# Minibinder variants against an HNH domain-containing protein

The target is an HNH domain-containing protein from the Terrabacteria group.

Target sequence: MAKTSKSANRCVYCGSEGPLTVDHVVPISRWREFGVRRMVLDNKSNRVWACLPCNHAKGSMSPQEWFERHPDYRERFLKEAKYLSDTVKRIAGLL

Starting binder: GENYVTQAQVEQIRASIARLDAARLTREERDLLEQVKRRFPDHSADPEFVEFALSVLEEVLAAQ

This is the structural model for those sequences.
């Protein structure tokens, strides 16, 4: 049986209840720039549910830049995101 | 994702932790393992944790 909670149906950034997609908090394509191996990012310790508009607007932007532009998204993200690695949090400026 | 955790999934996480505890890991791999280990005792019934843990452990095991 496939089932998700109501909170899992909302964008981690803006709270939209629209269709959600996977967003990689630290963009995998830029793993070299962040000084980590790709395998550190290419797993669920770096994935969140985001609406398509947020995913597109964020693109391959670093999470630090993304949150600097959107302090309200950062505030919600801190409340809603679960099970991120310390490495991802550090890169995002959250540690 | 499924909202239910199976005993097989829990045992897979436990077995993977045991195997990786004996392995020589890089700092980043150790950090990932410790994120799973720290939460496992209290979060093993949470399907979201189980998905996170299995995904992380698979990547660390594949790096061996």
């Amino acid at each position: 049986m496939a089932k998700t909670s109501k909170s899992a149906n909302r964008c981690v950034y803006c709270g939209s209840e629209g269709p959600l997609t996977v967003d990689h908090v630290v963009p995998i394509s830029r793993w070299r720039e962040f000084g980590v191996r790709r395998m550190v990012l290419d797993n669920k310790s770096n994935r969140v549910w985001a609406c398509l508009p947020c995913n597109h607007a964020k693109g391959s932007m670093s999470p630090q830049e993304w949150f600097e532009r959107h302090p309200d998204y950062r505030e919600r993200f801190l409340k809603e995101a679960k099970y991120l690695s310390d490495t991802v949090k550090r890169i995002a400026g959250l540690l | 994702g499924e909202n239910y955790v199976t005993q097989a999934q829990v045992e897979q996480i436990r077995a993977s932790i045991a195997r990786l505890d004996a392995a020589r890991l890089t700092r980043e791999e150790r950090d990932l393992l410790e994120q799973v280990k720290r939460r496992f005792p209290d979060h093993s019934a949470d399907p979201e944790f189980v998905e996170f843990a299995l995904s992380v452990l698979e990547e660390v095991l594949a790096a061996q």

All structures and binding effects here are computed, and it would take experiments to confirm them.

## Variant 1

What happens when the binder takes Glu28 to Thr and Asp46 to Leu?

Prediction: The modelled interface deteriorates sharply. In the starting design, Glu28 rests against target Val36 and Val40, and Asp46 hydrogen-bonds to target Tyr83. The variant cannot be placed reliably. Threonine has less reach and leucine's side chain cannot hydrogen-bond, so either swap could be responsible.

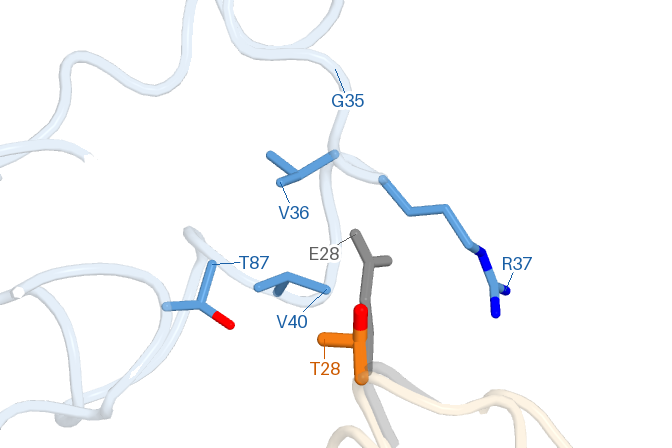
Glu28 to Thr on the earlier pose, with the old side chain gray, the new one orange, and target residues including Val36 and Val40 blue. Throughout, dashed lines are the polar contacts of just the one model drawn; some don't hold up in repeat predictions, and the text doesn't count them.

## Variant 2

How does the binder fare with Gln35 to Ala and Glu59 to Gly?

Prediction: It is far less likely to bind, by the model, and its position becomes uncertain. Gln35, on helix 2, lies against target Ser85 and hydrogen-bonds to Asp86, whereas Glu59 only grazes the target. Losing Gln35 is the likelier cause, though the pairing leaves that open.

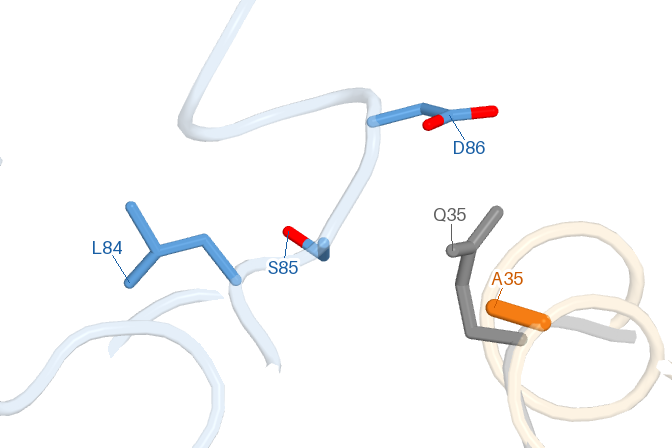
Gln35 to Ala on the earlier pose, beside target Ser85 and Asp86.

## Variant 3

What about Glu2 to Gly, in the binder's opening loop?

Prediction: The modelled interface improves, making this the current lead. Glu2 only brushes target Met1, and glycine makes no lasting contact, so the contacts do not explain the gain.

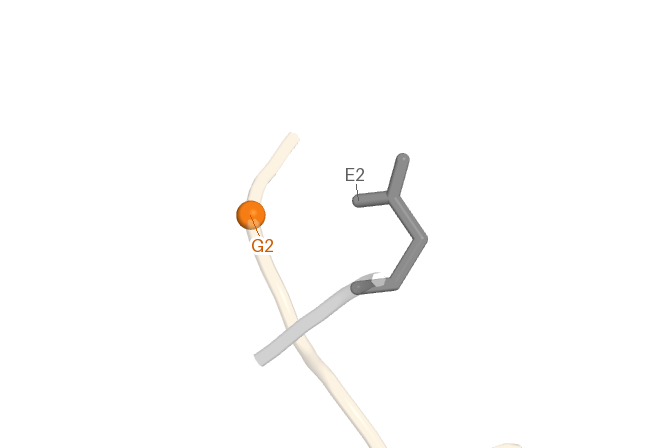
Glu2 to Gly on the new pose, with no target residue nearby.

## Variant 4

What does reversing a charge on binder helix 3, Glu59 to Lys, do?

Prediction: Binding is expected to be much worse than for the current lead. Glu59 skims target Met39, Asp42 and Asn43; with lysine, no dependable arrangement emerges. A long, positive side chain may be unwelcome near target Lys44 and Arg47.

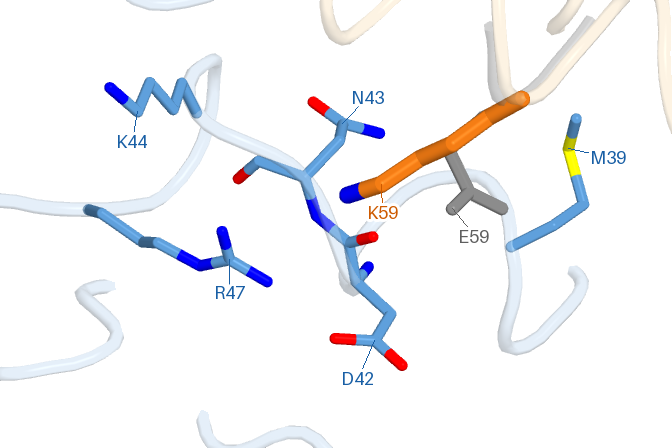
Glu59 to Lys on the earlier pose, near target Met39, Asp42, Lys44 and Arg47.

## Variant 5

What follows from Glu48 to Trp with Ala63 to Asp, both on binder helix 3?

Prediction: The modelled interface deteriorates greatly, leaving no clear binding position. Glu48 forms a salt bridge with target Lys82 and leans on Tyr83, and bulky, neutral tryptophan cannot keep that bridge. Ala63 scarcely reaches target Arg37 and Met39, but a charge there may also contribute.

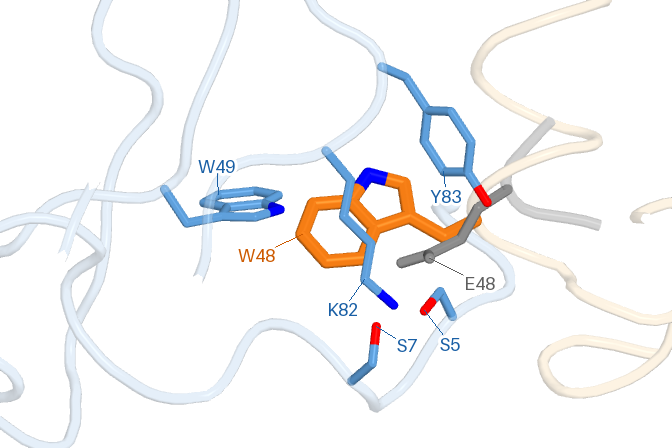
Glu48 to Trp, with target Lys82 and Tyr83.

## Variant 6

How does the binder respond to Glu59 to Ala?

Prediction: It is more likely to bind, by the model, and becomes the current lead, carrying Gly2 and Ala59. Alanine still brushes target Met39 and Asn43 but no longer Asp42. Removing a negative charge near that aspartate may ease repulsion without adding lysine's length or positive charge.

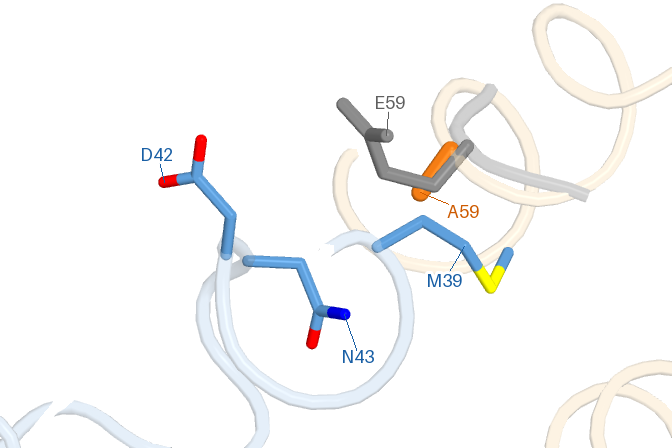
Glu59 to Ala, with target Met39, Asp42 and Asn43.

## Variant 7

Does Ser44 to Ala, in a binder loop, make a difference?

Prediction: Modelled binding is essentially unchanged, so the current lead keeps serine. Neither side chain stays in contact with the target.

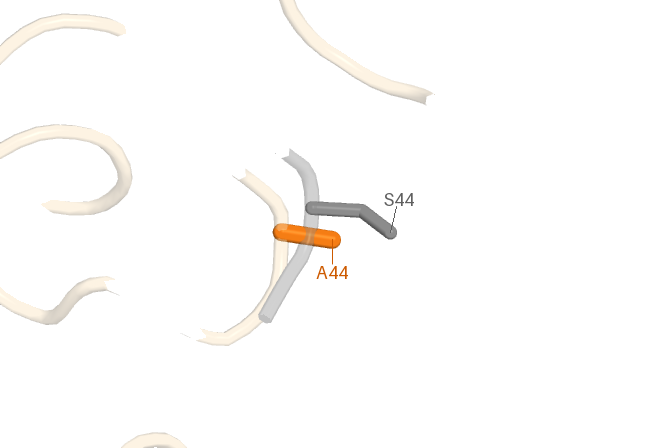
Ser44 to Ala, with no target residue nearby.

## Variant 8

What comes of Glu28 to Ser and Arg38 to His, both on binder helix 2?

Prediction: The variant is predicted to bind far worse, with no trustworthy placement. Serine probably cannot cover target Val36 and Val40 as Glu28 does. Histidine, shorter and mostly neutral, is a poor substitute in Arg38's salt bridge with target Asp86. The two effects cannot be separated.

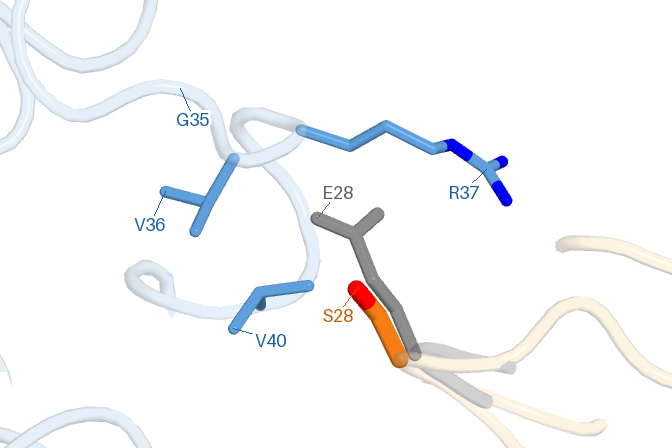
Glu28 to Ser on the earlier pose, near target Val36, Arg37 and Val40.

## Variant 9

What is the effect of Phe52 to Met, midway along binder helix 3?

Prediction: Binding becomes much less likely, by the model. Phe52 sits against target Ser45 and Tyr83, while the methionine variant finds no convincing fit. Both residues are hydrophobic, which suggests that the flat, rigid ring matters.

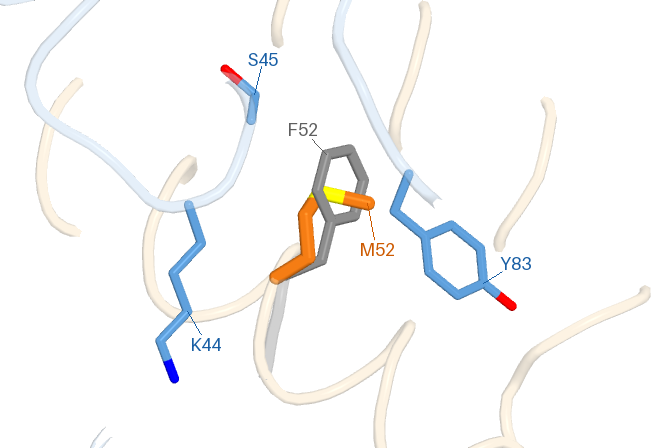
Phe52 to Met on the earlier pose, beside target Ser45 and Tyr83.

## Variant 10

And Gln12 to Arg, on binder helix 1?

Prediction: The modelled interface deteriorates severely. Neither residue holds a target contact, yet elsewhere binder Leu32 leaves target Met39, and binder Asp46 stops resting on target Tyr83. The effect appears indirect, and the contacts do not reveal its cause.

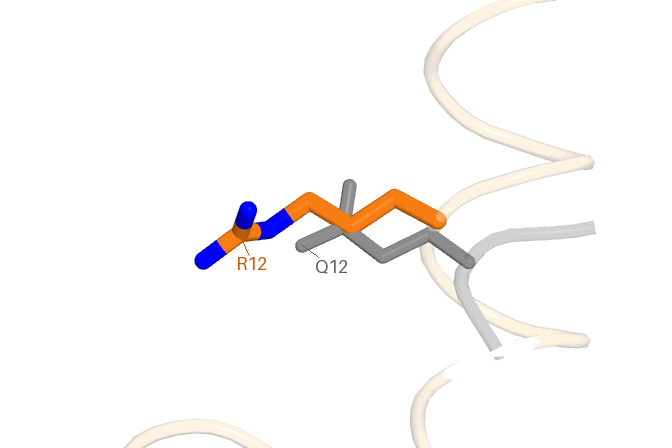
Gln12 to Arg, with no target residue nearby.

## Variant 11

Where does Phe52 to Arg leave the binder?

Prediction: It is predicted to bind much worse and cannot be positioned with confidence. A flexible, charged chain replaces the ring lying on target Ser45 and Tyr83. As with methionine, lost aromatic packing is a plausible reason.

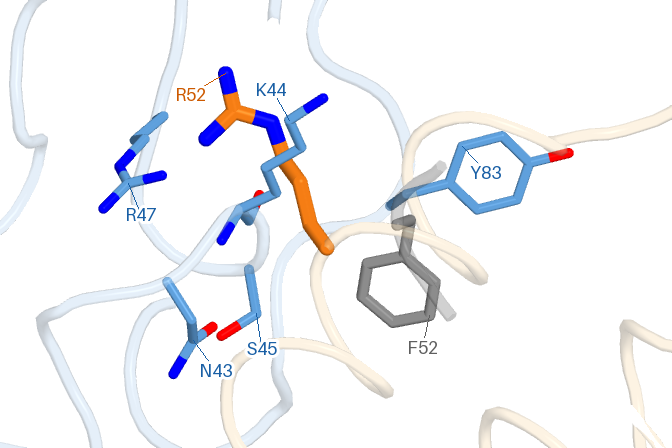
Phe52 to Arg on the earlier pose, near target Lys44, Ser45 and Tyr83.

## Variant 12

What if the binder combines Gly2 to Pro with Arg39 to Glu?

Prediction: The modelled interface improves, and the current lead now carries Pro2, Glu39 and Ala59. Arg39 touches target Tyr83 and hydrogen-bonds to the Leu84 backbone, but sits near positive Lys89. Glu39 gives up these contacts and has its own like-charged neighbor, target Asp86. Binder Gln35 trades a hydrogen bond to the target's Asp86 side chain for one to its Leu84 backbone, and binder Leu32 leaves target Met39.

Position 2 still has no stable target contact. Relief from Lys89 repulsion or a stiffer opening loop might help, but neither swap is tested alone.

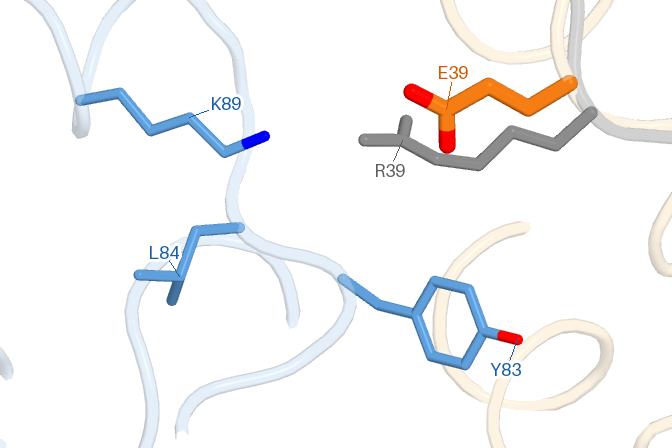
Arg39 to Glu, with target Tyr83, Leu84 and Lys89.

## Variant 13

What does adding a hydroxyl, Phe49 to Tyr, do for the binder?

Prediction: It is about as likely to bind, by the model, and Phe49 stays. Either ring rests on target Tyr83. Binder Phe52 gains packing with target Leu84 and Ser85, as does binder Ala59 with target Asn43, but binder Glu48 loses its salt bridge to target Lys82. These shifts may cancel.

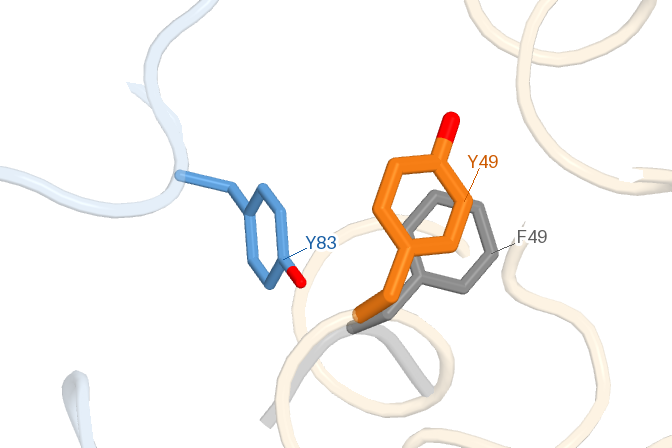
Phe49 to Tyr, beside target Tyr83.

## Variant 14

How does trimming binder Ala59 to Gly turn out?

Prediction: The variant is predicted to bind worse, so alanine stays. A faint contact with target Met39 remains, while the one with Asn43 disappears. Glycine also tends to loosen helices, so alanine may offer small size without that cost.

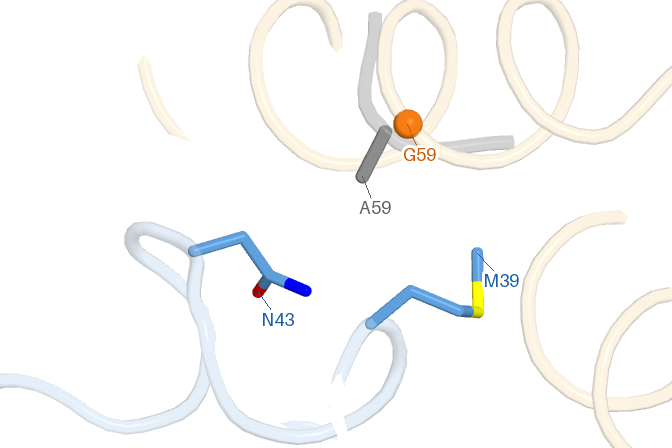
Ala59 to Gly, with target Met39 and Asn43.

## Variant 15

What about the next binder position, Val60 to Ile?

Prediction: The modelled interface holds about steady, and the current lead is unchanged. Both residues merely graze target Met39, so the extra carbon seems to add little.

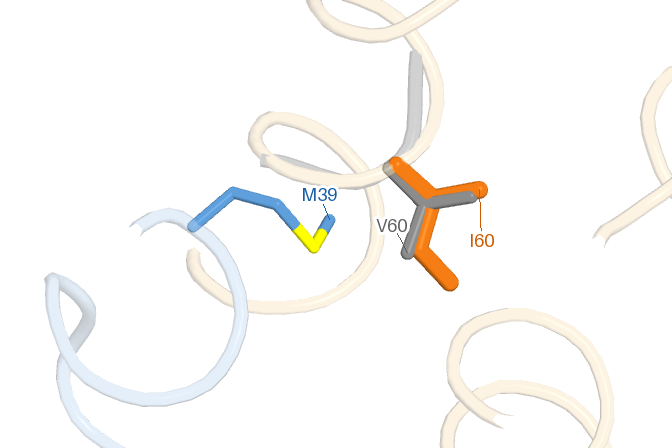
Val60 to Ile, beside target Met39.

## Variant 16

What results from Leu32 to Gln with Gln35 to Ser, on binder helix 2?

Prediction: The variant is far less likely to bind, by the model. Gln32 keeps leucine's contact with target Val40 and adds a hydrogen bond to Ser85. Ser35 still touches target Ser85 and bonds to the Asp86 backbone, but loses the Leu84 backbone bond and the packing against Asp86. Binder Val56 meets target Ser45, and binder Glu39 is no longer close to target Asp86. Reduced hydrophobicity at 32, shorter reach at 35, or both may outweigh the gains.

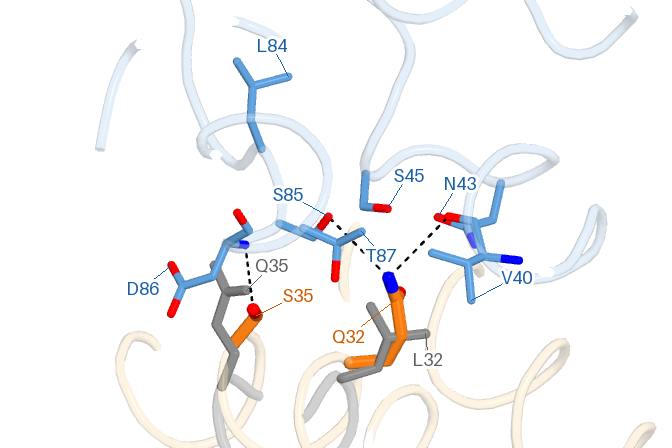
Leu32 to Gln and Gln35 to Ser, with target Val40, Leu84, Ser85 and Asp86.

## What this target wants from a binder

The best design overall is variant 12, predicted to bind far better than the start. It carries Glu2 to Pro, Arg39 to Glu and Glu59 to Ala.

Final binder: GPNYVTQAQVEQIRASIARLDAARLTREERDLLEQVKREFPDHSADPEFVEFALSVLEAVLAAQ

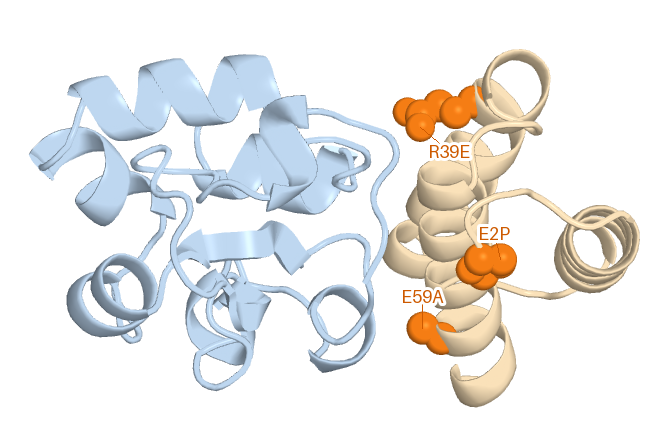
The final complex, with the target pale blue, the binder pale orange, and side chains that differ from the start as orange spheres.

The predictions favor a binder that surrounds target Tyr83, here with His43, Asp46, Glu48, Phe49 and Phe52. The clearest preference is for a ring at binder position 52, while 49 accepts phenylalanine or tyrosine. Binder Glu48, Glu51 and Arg38 pair with target Lys82, Lys44 and Asp86 respectively, and binder Ser55 hydrogen-bonds to the target's Lys44 backbone.

On helix 2, the model favors a long Glu28 and a hydrophobic Leu32 against target Val40, with Gln35 reaching the backbone of target Leu84 and Asp86, although this evidence comes from paired swaps. At binder position 59, small, helix-friendly alanine fares best.

The predictions argue against shortening the contact residues at binder positions 28 and 35, losing the ring at 52, placing lysine or glycine at 59, and introducing arginine at 12, even though that position lies outside the interface.